# A nanobody against a NUDIX hydrolase

The surface covered by the binder lay across several strands, the loops beside them and one side of a helix, and it mixed hydrophobic side chains with charged ones. It belonged to a NUDIX hydrolase from the Terrabacteria group, possibly a single domain of that protein. All structures and binding effects here came from computation, not measurement.

Target sequence: MTVRCIMVFLYKWQNGEPRYLLLKRNPKLGGYWQPVTGFIDEPETNRHAALRELTEETGIEEYERVTDPNHYFFFDMNGTSCSVSVLAVEVTDPPEIEISFEHTECKWLSYEEARQTLYWENNVETLDKLHQQLLAQGKH

Starting nanobody: QVQLQESGGGLVQAGGSLRLSCAVSGIDLLLLKMYWYRQAPGKQRELVAIIAYKGKTRYADSAKGRFTISRDNTKNTVYLQMDNLKPEDTAVYYCNARGSWTEYWGQGTQVTVSS

The two are predicted to dock like this:
């Protein structure tokens, strides 16, 4: 049985470079830094789940575009296989982030800072792929 | 360790009401998104209701207008108020909690609606 999950990198352009939002998990939930994550609530699509989780975890309701880095991965969640679909969401001049109780902090970080801050290697690998894609495309 | 325990199921006549409870132990309820699912015999488990971190609720179409999910953080308990029950609501109802790349399930409580 495979549980479906979503990972969302929220980013903005600052001085020609993307900056990424990371959230720190409540210590009771692991205390590590991650992008927006959550479960896909059937029957919603990956895109719908990503945007819903984004709003629930950050309060963001408006965005410029959704970017698909064509990346997914699997991990084991206590004997249950979990598939993680990845999307990225661009914002312009976002409002103050309103974190949920699942998290205790948030930060807008450069690629290098985010790379050093992320706890899970699969998150780092995903960030690397997304970052290269964004640099190749450039700011719109 | 996190445990979810449902209660409040039973036999009820069509048109009646029941309130299900899900007591959560081992973690603060505020840290979780809480779900109710149900499974009728021979059918797939289906979502009934969700209550998210800040109390925002969502309902399956079959539950809208009849069921209400709520929580009491002081009792660390989630509720499902079910009104105007129909025979097709007969199922085992499960409490489900999600957070931190983990998922917790209760053992379920039987609801039987007679015509």
């Amino acid at each position: 049985m495979t549980v479906r999950c979503i990972m969302v990198f929220l980013y903005k352009w600052q001085n020609g470079e993307p900056r990424y939002l990371l959230l720190k998990r409540n210590p009771k939930l692991g205390g590590y830094w991650q992008p927006v994550t959550g479960f896909i609530d059937e029957p919603e699509t990956n895109r719908h789940a990503a945007l819903r989780e984004l709003t629930e975890e950050t309060g963001i309701e408006e965005y410029e575009r959704v970017t698909d880095p064509n990346h997914y991965f699997f991990f084991d969640m206590n004997g249950t296989s979990c598939s993680v679909s990845v999307l990225a969401v661009e914002v312009t001049d976002p409002p103050e982030i309103e974190i949920s109780f699942e998290h205790t902090e948030c930060k807008w970080l450069s690629y290098e800072e985010a790379r050093q801050t992320l706890y899970w290697e699969n998150n780092v690998e995903t960030l690397d792929k997304l970052h290269q894609q964004l640099l190749a495309q450039g700011k719109h | 360790q996190v445990q979810l325990q449902e209660s409040g199921g039973g036999l009820v006549q069509a048109g009646g009401s029941l309130r299900l409870s899900c007591a959560v132990s081992g973690i603060d309820l505020l840290l979780l998104k809480m779900y109710w699912y149900r499974q009728a015999p021979g059918k797939q488990r289906e979502l009934v209701a969700i209550i998210a971190y800040k109390g925002k609720t969502r309902y399956a179409d079959s539950a809208k207008g009849r069921f209400t999910i709520s929580r009491d953080n002081t009792k660390n308990t989630v509720y499902l108020q079910m009104d105007n029950l129909k025979p097709e609501d007969t199922a085992v109802y499960y409490c489900n909690a999600r957070g931190s790349w983990t998922e917790y399930w209760g053992q379920g409580t039987q609801v039987t609606v007679s015509s």

Residues were numbered sequentially along each chain, without an antibody scheme. Each mutant was made from and compared with the reference, the best design up to that point. The first reference was the starting nanobody, which could not be placed reliably on the target.

## 1. Leu30Ile/Trp101Tyr

The Leu30Ile/Trp101Tyr mutant's engagement with the target was predicted to fade. The substitutions reshaped an aliphatic side chain in CDR1 and shrank an aromatic one in CDR3. Neither design had a dependable binding mode, so contacts could not explain the loss.

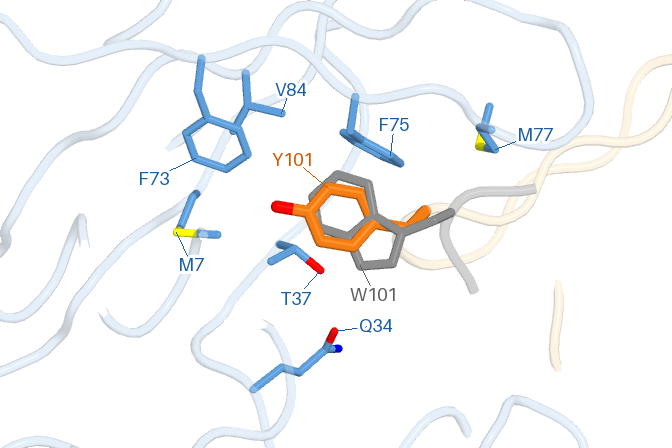
Trp101Tyr, with the old side chain in gray, the new one in orange, and target residues including Met7, Thr37 and Phe75 in blue. These views use one predicted model apiece and draw its polar contacts as dashes; the text goes by what most predictions agree on, which may be fewer bonds.

## 2. Arg98Trp/Gly99Trp/Trp101Val

Arg98Trp/Gly99Trp/Trp101Val was marked by the prediction as probably a worse binder. CDR3 lost a positive charge, and its aromatic bulk moved earlier in the loop. The binder's placement remained uncertain, leaving the cause unknown and the reference unchanged.

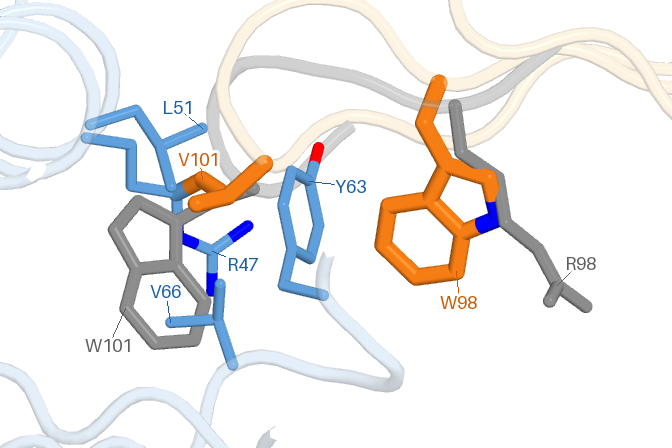
Trp101Val and Arg98Trp, with the old binder overlaid on the new pose, beside target Arg47, Leu51, Tyr63 and Val66.

## 3. Gly99Ser/Thr102Val

The computed expectation was that Gly99Ser/Thr102Val strengthened binding. A well-defined complex emerged, in which Ser99 of CDR3 hydrogen-bonded to target Arg25 and Glu102 and rested against target Leu29. Its backbone also bonded to that arginine. Binder Val102 only grazed target Arg25, Phe39 and Met77.

A hydroxyl can both donate and accept hydrogen bonds, which plausibly suited a spot between opposite charges, although neither substitution was tested alone. This mutant became the reference.

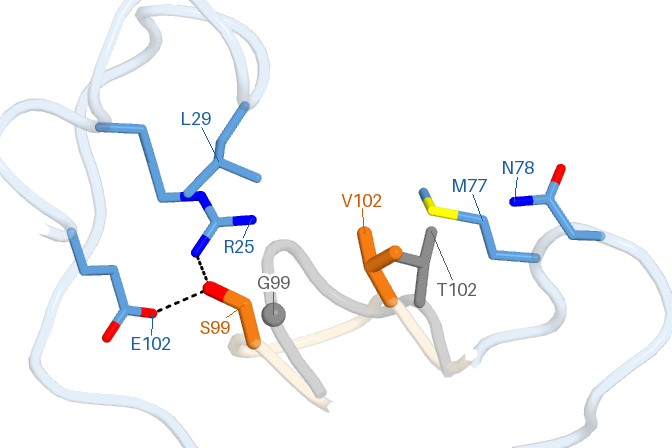
Gly99Ser and Thr102Val with target Arg25, Leu29, Met77, Asn78 and Glu102.

## 4. Ser99Arg

What Ser99Arg did to predicted binding was weaken it greatly. The serine's network with target Arg25 and Glu102 gave way to a complex with no reliable arrangement. Arginine was probably too long for this site and may have been repelled by target Arg25. The serine stayed.

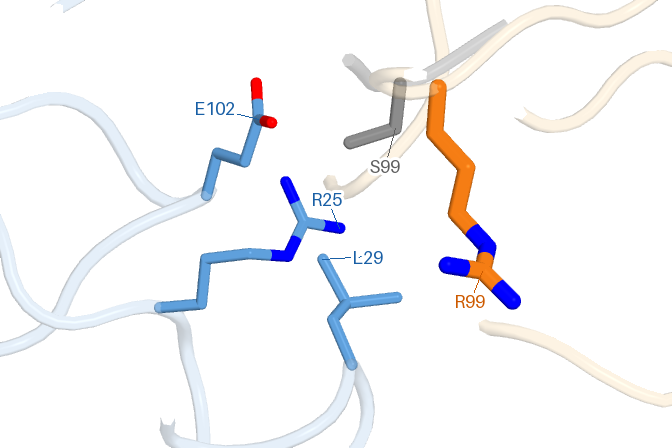
Ser99Arg with target Arg25, Leu29 and Glu102.

## 5. Leu30Thr/Ser100Lys

After Leu30Thr/Ser100Lys, the binder was predicted to hold the target far more loosely than the reference did. Binder Leu30 had leaned on target Phe101, while binder Ser100 had hydrogen-bonded to target Arg25, Gln34, Thr37 and Glu102. The mutant could not be positioned with confidence. Lysine may have crowded a tight polar site, or threonine may have covered the aromatic ring poorly.

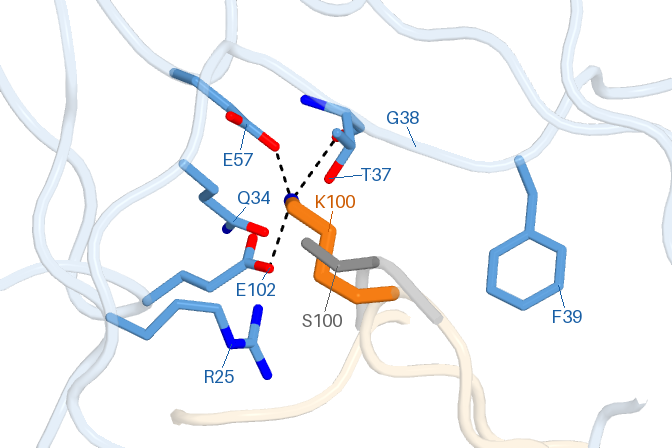
Ser100Lys with target residues including Arg25, Gln34, Thr37 and Glu102.

## 6. Ala52Lys/Glu103Asp

The computed verdict on Ala52Lys/Glu103Asp was that binding worsened. In the reference, Ala52 of CDR2 had merely brushed target Glu56, and Glu103 of CDR3 had lightly touched target Val3 and Phe39. The mutant lacked a settled binding mode, which such marginal contacts did not explain.

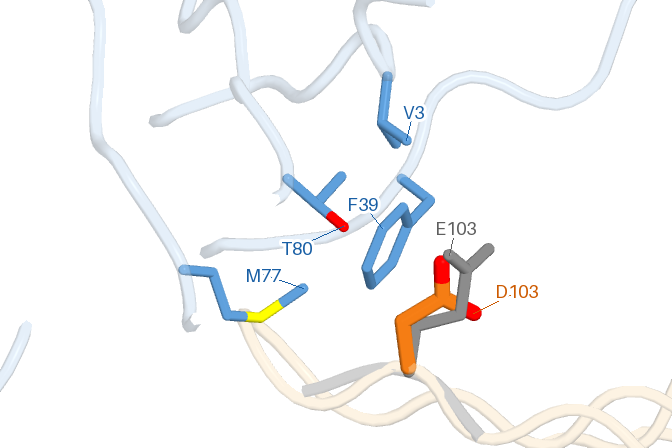
Glu103Asp with target Val3, Phe39, Met77 and Thr80.

## 7. Tyr53Ile/Ser99Ala/Glu103Tyr

With Tyr53Ile/Ser99Ala/Glu103Tyr, modelled engagement with the target declined. Ile53 in CDR2 still met target Glu102 but lacked the tyrosine's hydrogen bond. Binder Ala99 kept contact with target Leu29 while losing the bonds to target Arg25 and Glu102.

There were gains too. Binder Tyr103 lay against target Val3, Phe39, Met77 and Thr80, the backbone of binder Ser100 bonded to target Arg25, and binder Trp101 touched target Tyr32 and bonded to target Gln34. These may have been too little to replace the lost hydroxyl interactions, and the reference stood.

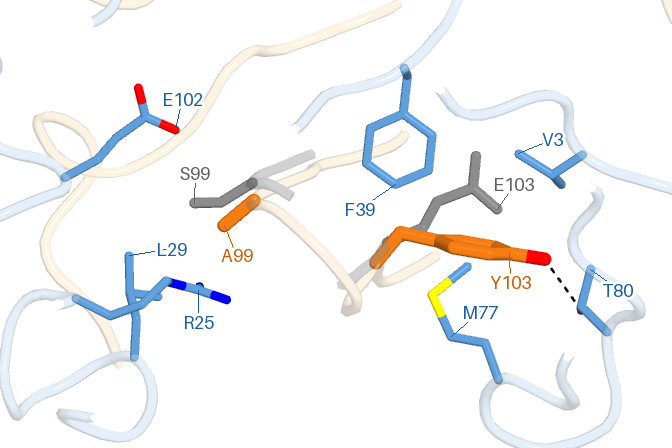
Glu103Tyr and Ser99Ala with target residues including Arg25, Leu29, Phe39 and Glu102.

## 8. Trp101Tyr

Trp101Tyr came out of the computation as probably a better binder. The tryptophan had covered target Cys5, Met7, Thr37, Phe75 and Val84, a largely hydrophobic patch on the strands. Tyrosine gave up target Met7, kept the others, reached target Gly38 and hydrogen-bonded to the backbone of target Ile6. A ring tipped with a hydroxyl seemed to suit a greasy surface with an accessible backbone group.

Tyr101 was carried forward. The same substitution had been part of a losing pair in mutant 1, but with Leu30Ile and a different CDR3.

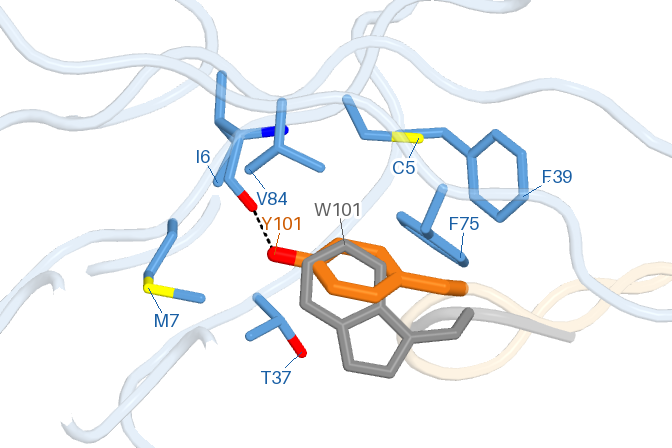
Trp101Tyr with target residues including Cys5, Ile6, Thr37, Phe75 and Val84.

## 9. Asp28Glu/Glu103Gln

Asp28Glu/Glu103Gln was expected to strengthen binding. Glu28 in CDR1 preserved the salt bridge to target Lys28, and binder Gln103 stayed against target Phe39. Elsewhere, binder Val102 gained contact with target Asn78, while binder Tyr101 lost its bond to target Ile6 and its contact with target Gly38.

These exchanges did not clearly account for the gain. The longer acid may have reached the lysine more comfortably, or a neutral amide may have been easier to bury beside a ring. Both substitutions entered the reference.

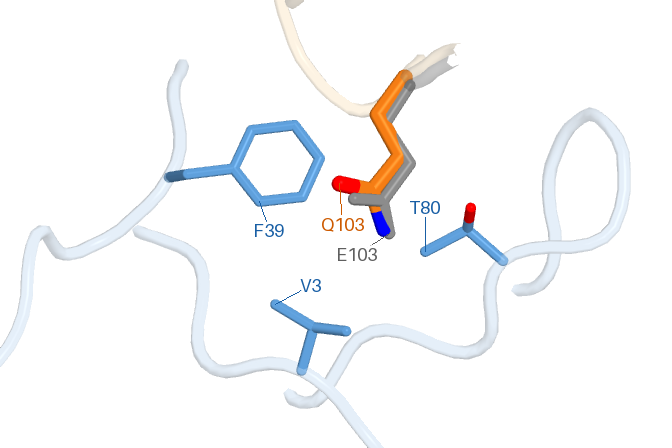
Glu103Gln with target Val3, Phe39 and Thr80.

## 10. Ala52Thr/Ser100Gly

The predicted effect of Ala52Thr/Ser100Gly was to weaken binding. Binder Thr52, like alanine, scarcely reached target Glu56. Binder Gly100 traded the serine's hydrogen bonds to target Gln34 and Thr37 for a backbone bond to target Glu102, and binder Val102 left target Asn78. Either the missing hydroxyl or the branched threonine could have been responsible, and the pair was dropped.

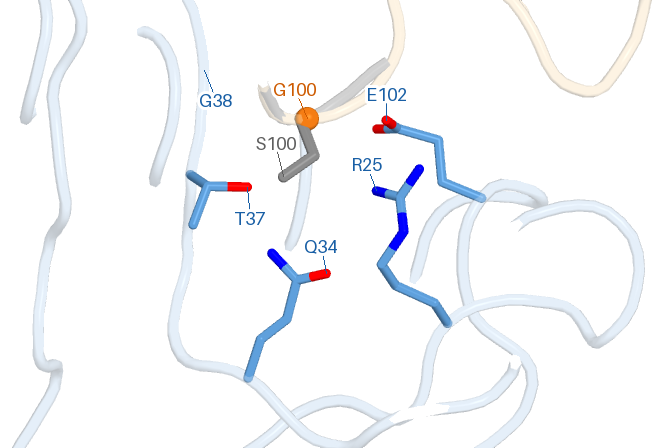
Ser100Gly with target Arg25, Gln34, Thr37, Gly38 and Glu102.

## 11. Tyr35Lys/Tyr53Arg/Val102Asn

After Tyr35Lys/Tyr53Arg/Val102Asn, the binder's modelled grip was much looser than that of the reference. Binder Tyr35 had pressed against and hydrogen-bonded to target Asp41. Binder Tyr53 had done the same with target Glu102 while touching target Ser100, and binder Val102 had met target Met77 and Asn78.

No trustworthy complex remained, so the blame could not be assigned. Placing positive charges near target acids was evidently no guarantee of a better fit.

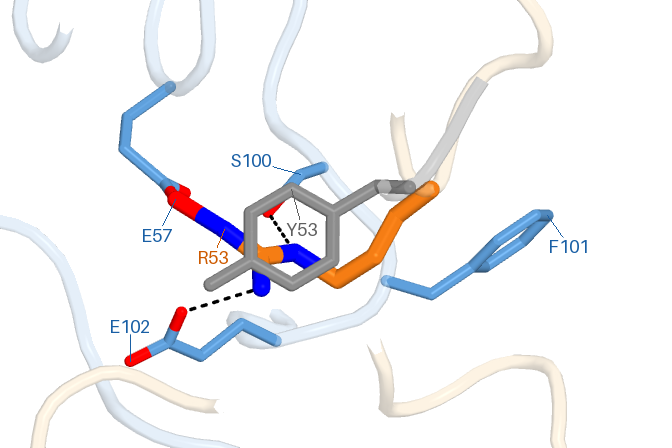
Tyr53Arg with target Glu57, Ser100, Phe101 and Glu102.

## 12. Tyr53Thr/Arg98Lys/Ser100Gly

For Tyr53Thr/Arg98Lys/Ser100Gly, the verdict was improved predicted binding. Binder Thr53 kept contact with target Glu102 without the hydrogen bond. Binder Lys98 stayed on target Phe39 but lacked the arginine's salt bridge to target Asp41. Binder Gly100 made only glancing contacts where serine had bonded to target Gln34 and Thr37.

The gains lay elsewhere. Binder Lys54 bonded to the backbone of target Glu98 and settled against target Ser100, and binder Tyr101 recovered its bond to target Ile6, although binder Ile27 left target Leu29. Smaller side chains may have let the loops seat better. All three substitutions were kept, but Ser100Gly had also appeared in the unfavorable mutant 10, so its own contribution remained unclear.

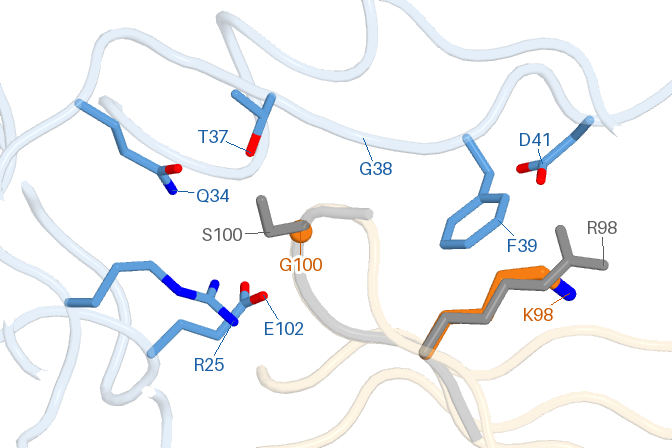
Ser100Gly and Arg98Lys with target residues including Gln34, Thr37, Phe39 and Asp41.

## 13. Glu28Arg/Leu30Pro/Tyr35Asp

The Glu28Arg/Leu30Pro/Tyr35Asp mutant's engagement was predicted to fall sharply. Binder Pro30 still lay against target Phe101, but binder Arg28 and Asp35 found no lasting contacts. Each now carried the same charge as its position's former partner, target Lys28 and Asp41 respectively. Repulsion was a reasonable explanation, though proline could also have distorted CDR1.

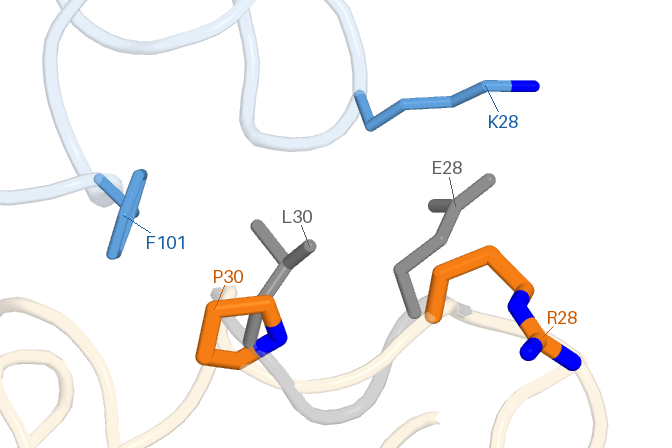
Leu30Pro and Glu28Arg with target Lys28 and Phe101.

## 14. Glu28Tyr/Leu30Met/Tyr101Ile

Glu28Tyr/Leu30Met/Tyr101Ile was, by prediction, probably a far worse binder. Binder Tyr28 lost the salt bridge to target Lys28, while binder Met30 remained on target Phe101. Binder Ile101 retained target Cys5 and Phe75 but lost target Thr37, Val84 and the bond to Ile6. A new backbone bond from binder Gly100 to target Glu102 apparently could not make up for the missing acid and ring.

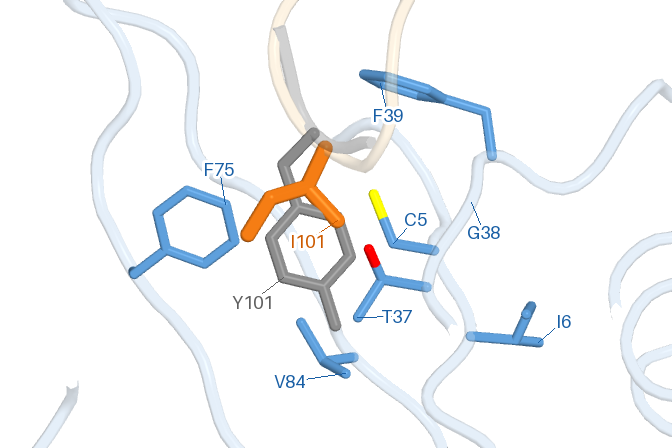
Tyr101Ile with target residues including Cys5, Ile6, Thr37, Phe75 and Val84.

## 15. Glu28Tyr/Lys54His

The expectation for Glu28Tyr/Lys54His was weaker binding. Binder Tyr28 again had no stable partner. Binder His54 only skimmed target Glu56, whereas lysine had held target Glu98 and Ser100, and binder Val102 slipped off target Met77. Each substitution removed a polar interaction, so either could have contributed. The reference was retained.

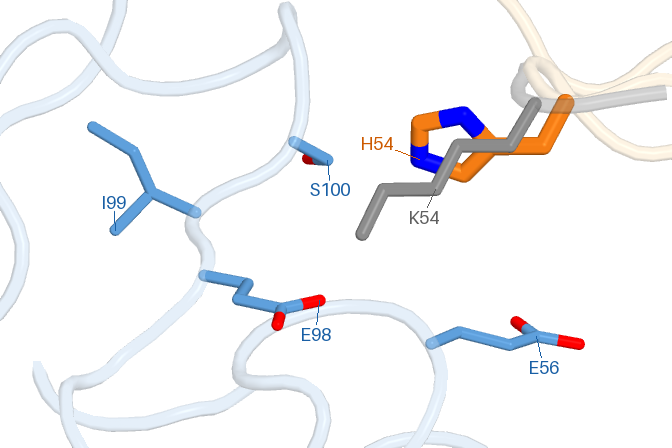
Lys54His with target Glu56, Glu98, Ile99 and Ser100.

## The final design and what the target favored

Mutant 12 was the best design, with predicted binding far better than at the start and a confidently modelled interface. It carried Asp28Glu/Tyr53Thr/Arg98Lys/Gly99Ser/Ser100Gly/Trp101Tyr/Thr102Val/Glu103Gln.

Final nanobody: QVQLQESGGGLVQAGGSLRLSCAVSGIELLLLKMYWYRQAPGKQRELVAIIATKGKTRYADSAKGRFTISRDNTKNTVYLQMDNLKPEDTAVYYCNAKSGYVQYWGQGTQVTVSS

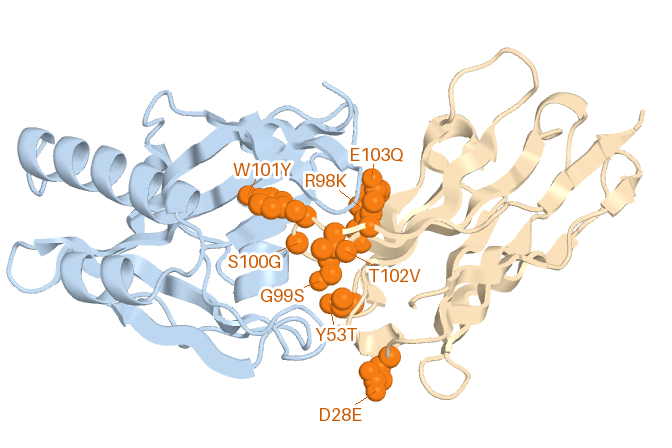
The whole final complex, with the target in pale blue, the binder in pale orange, and side chains that differ from the start as orange spheres.

The predictions favored a CDR3 with a small hydroxyl side chain at position 99, between target Arg25 and Glu102, and tyrosine at 101 on the hydrophobic strands. These preferences had the firmest support, since each was tested by a single substitution. Combined mutants also pointed to an acid at binder position 28 for target Lys28, a nonpolar residue at 30 for target Phe101, tyrosine at 35 for target Asp41, and lysine at 54 for the backbone of target Glu98. Binder Lys33 and Arg58, never varied, formed salt bridges with the acidic patch around target Asp41 and Glu56, despite lying near target Arg52.

The predictions disfavored long positive side chains at binder positions 99 and 100, charges matching their target partners at 28 and 35, and loss of the ring at 101, though only the case at 99 was isolated.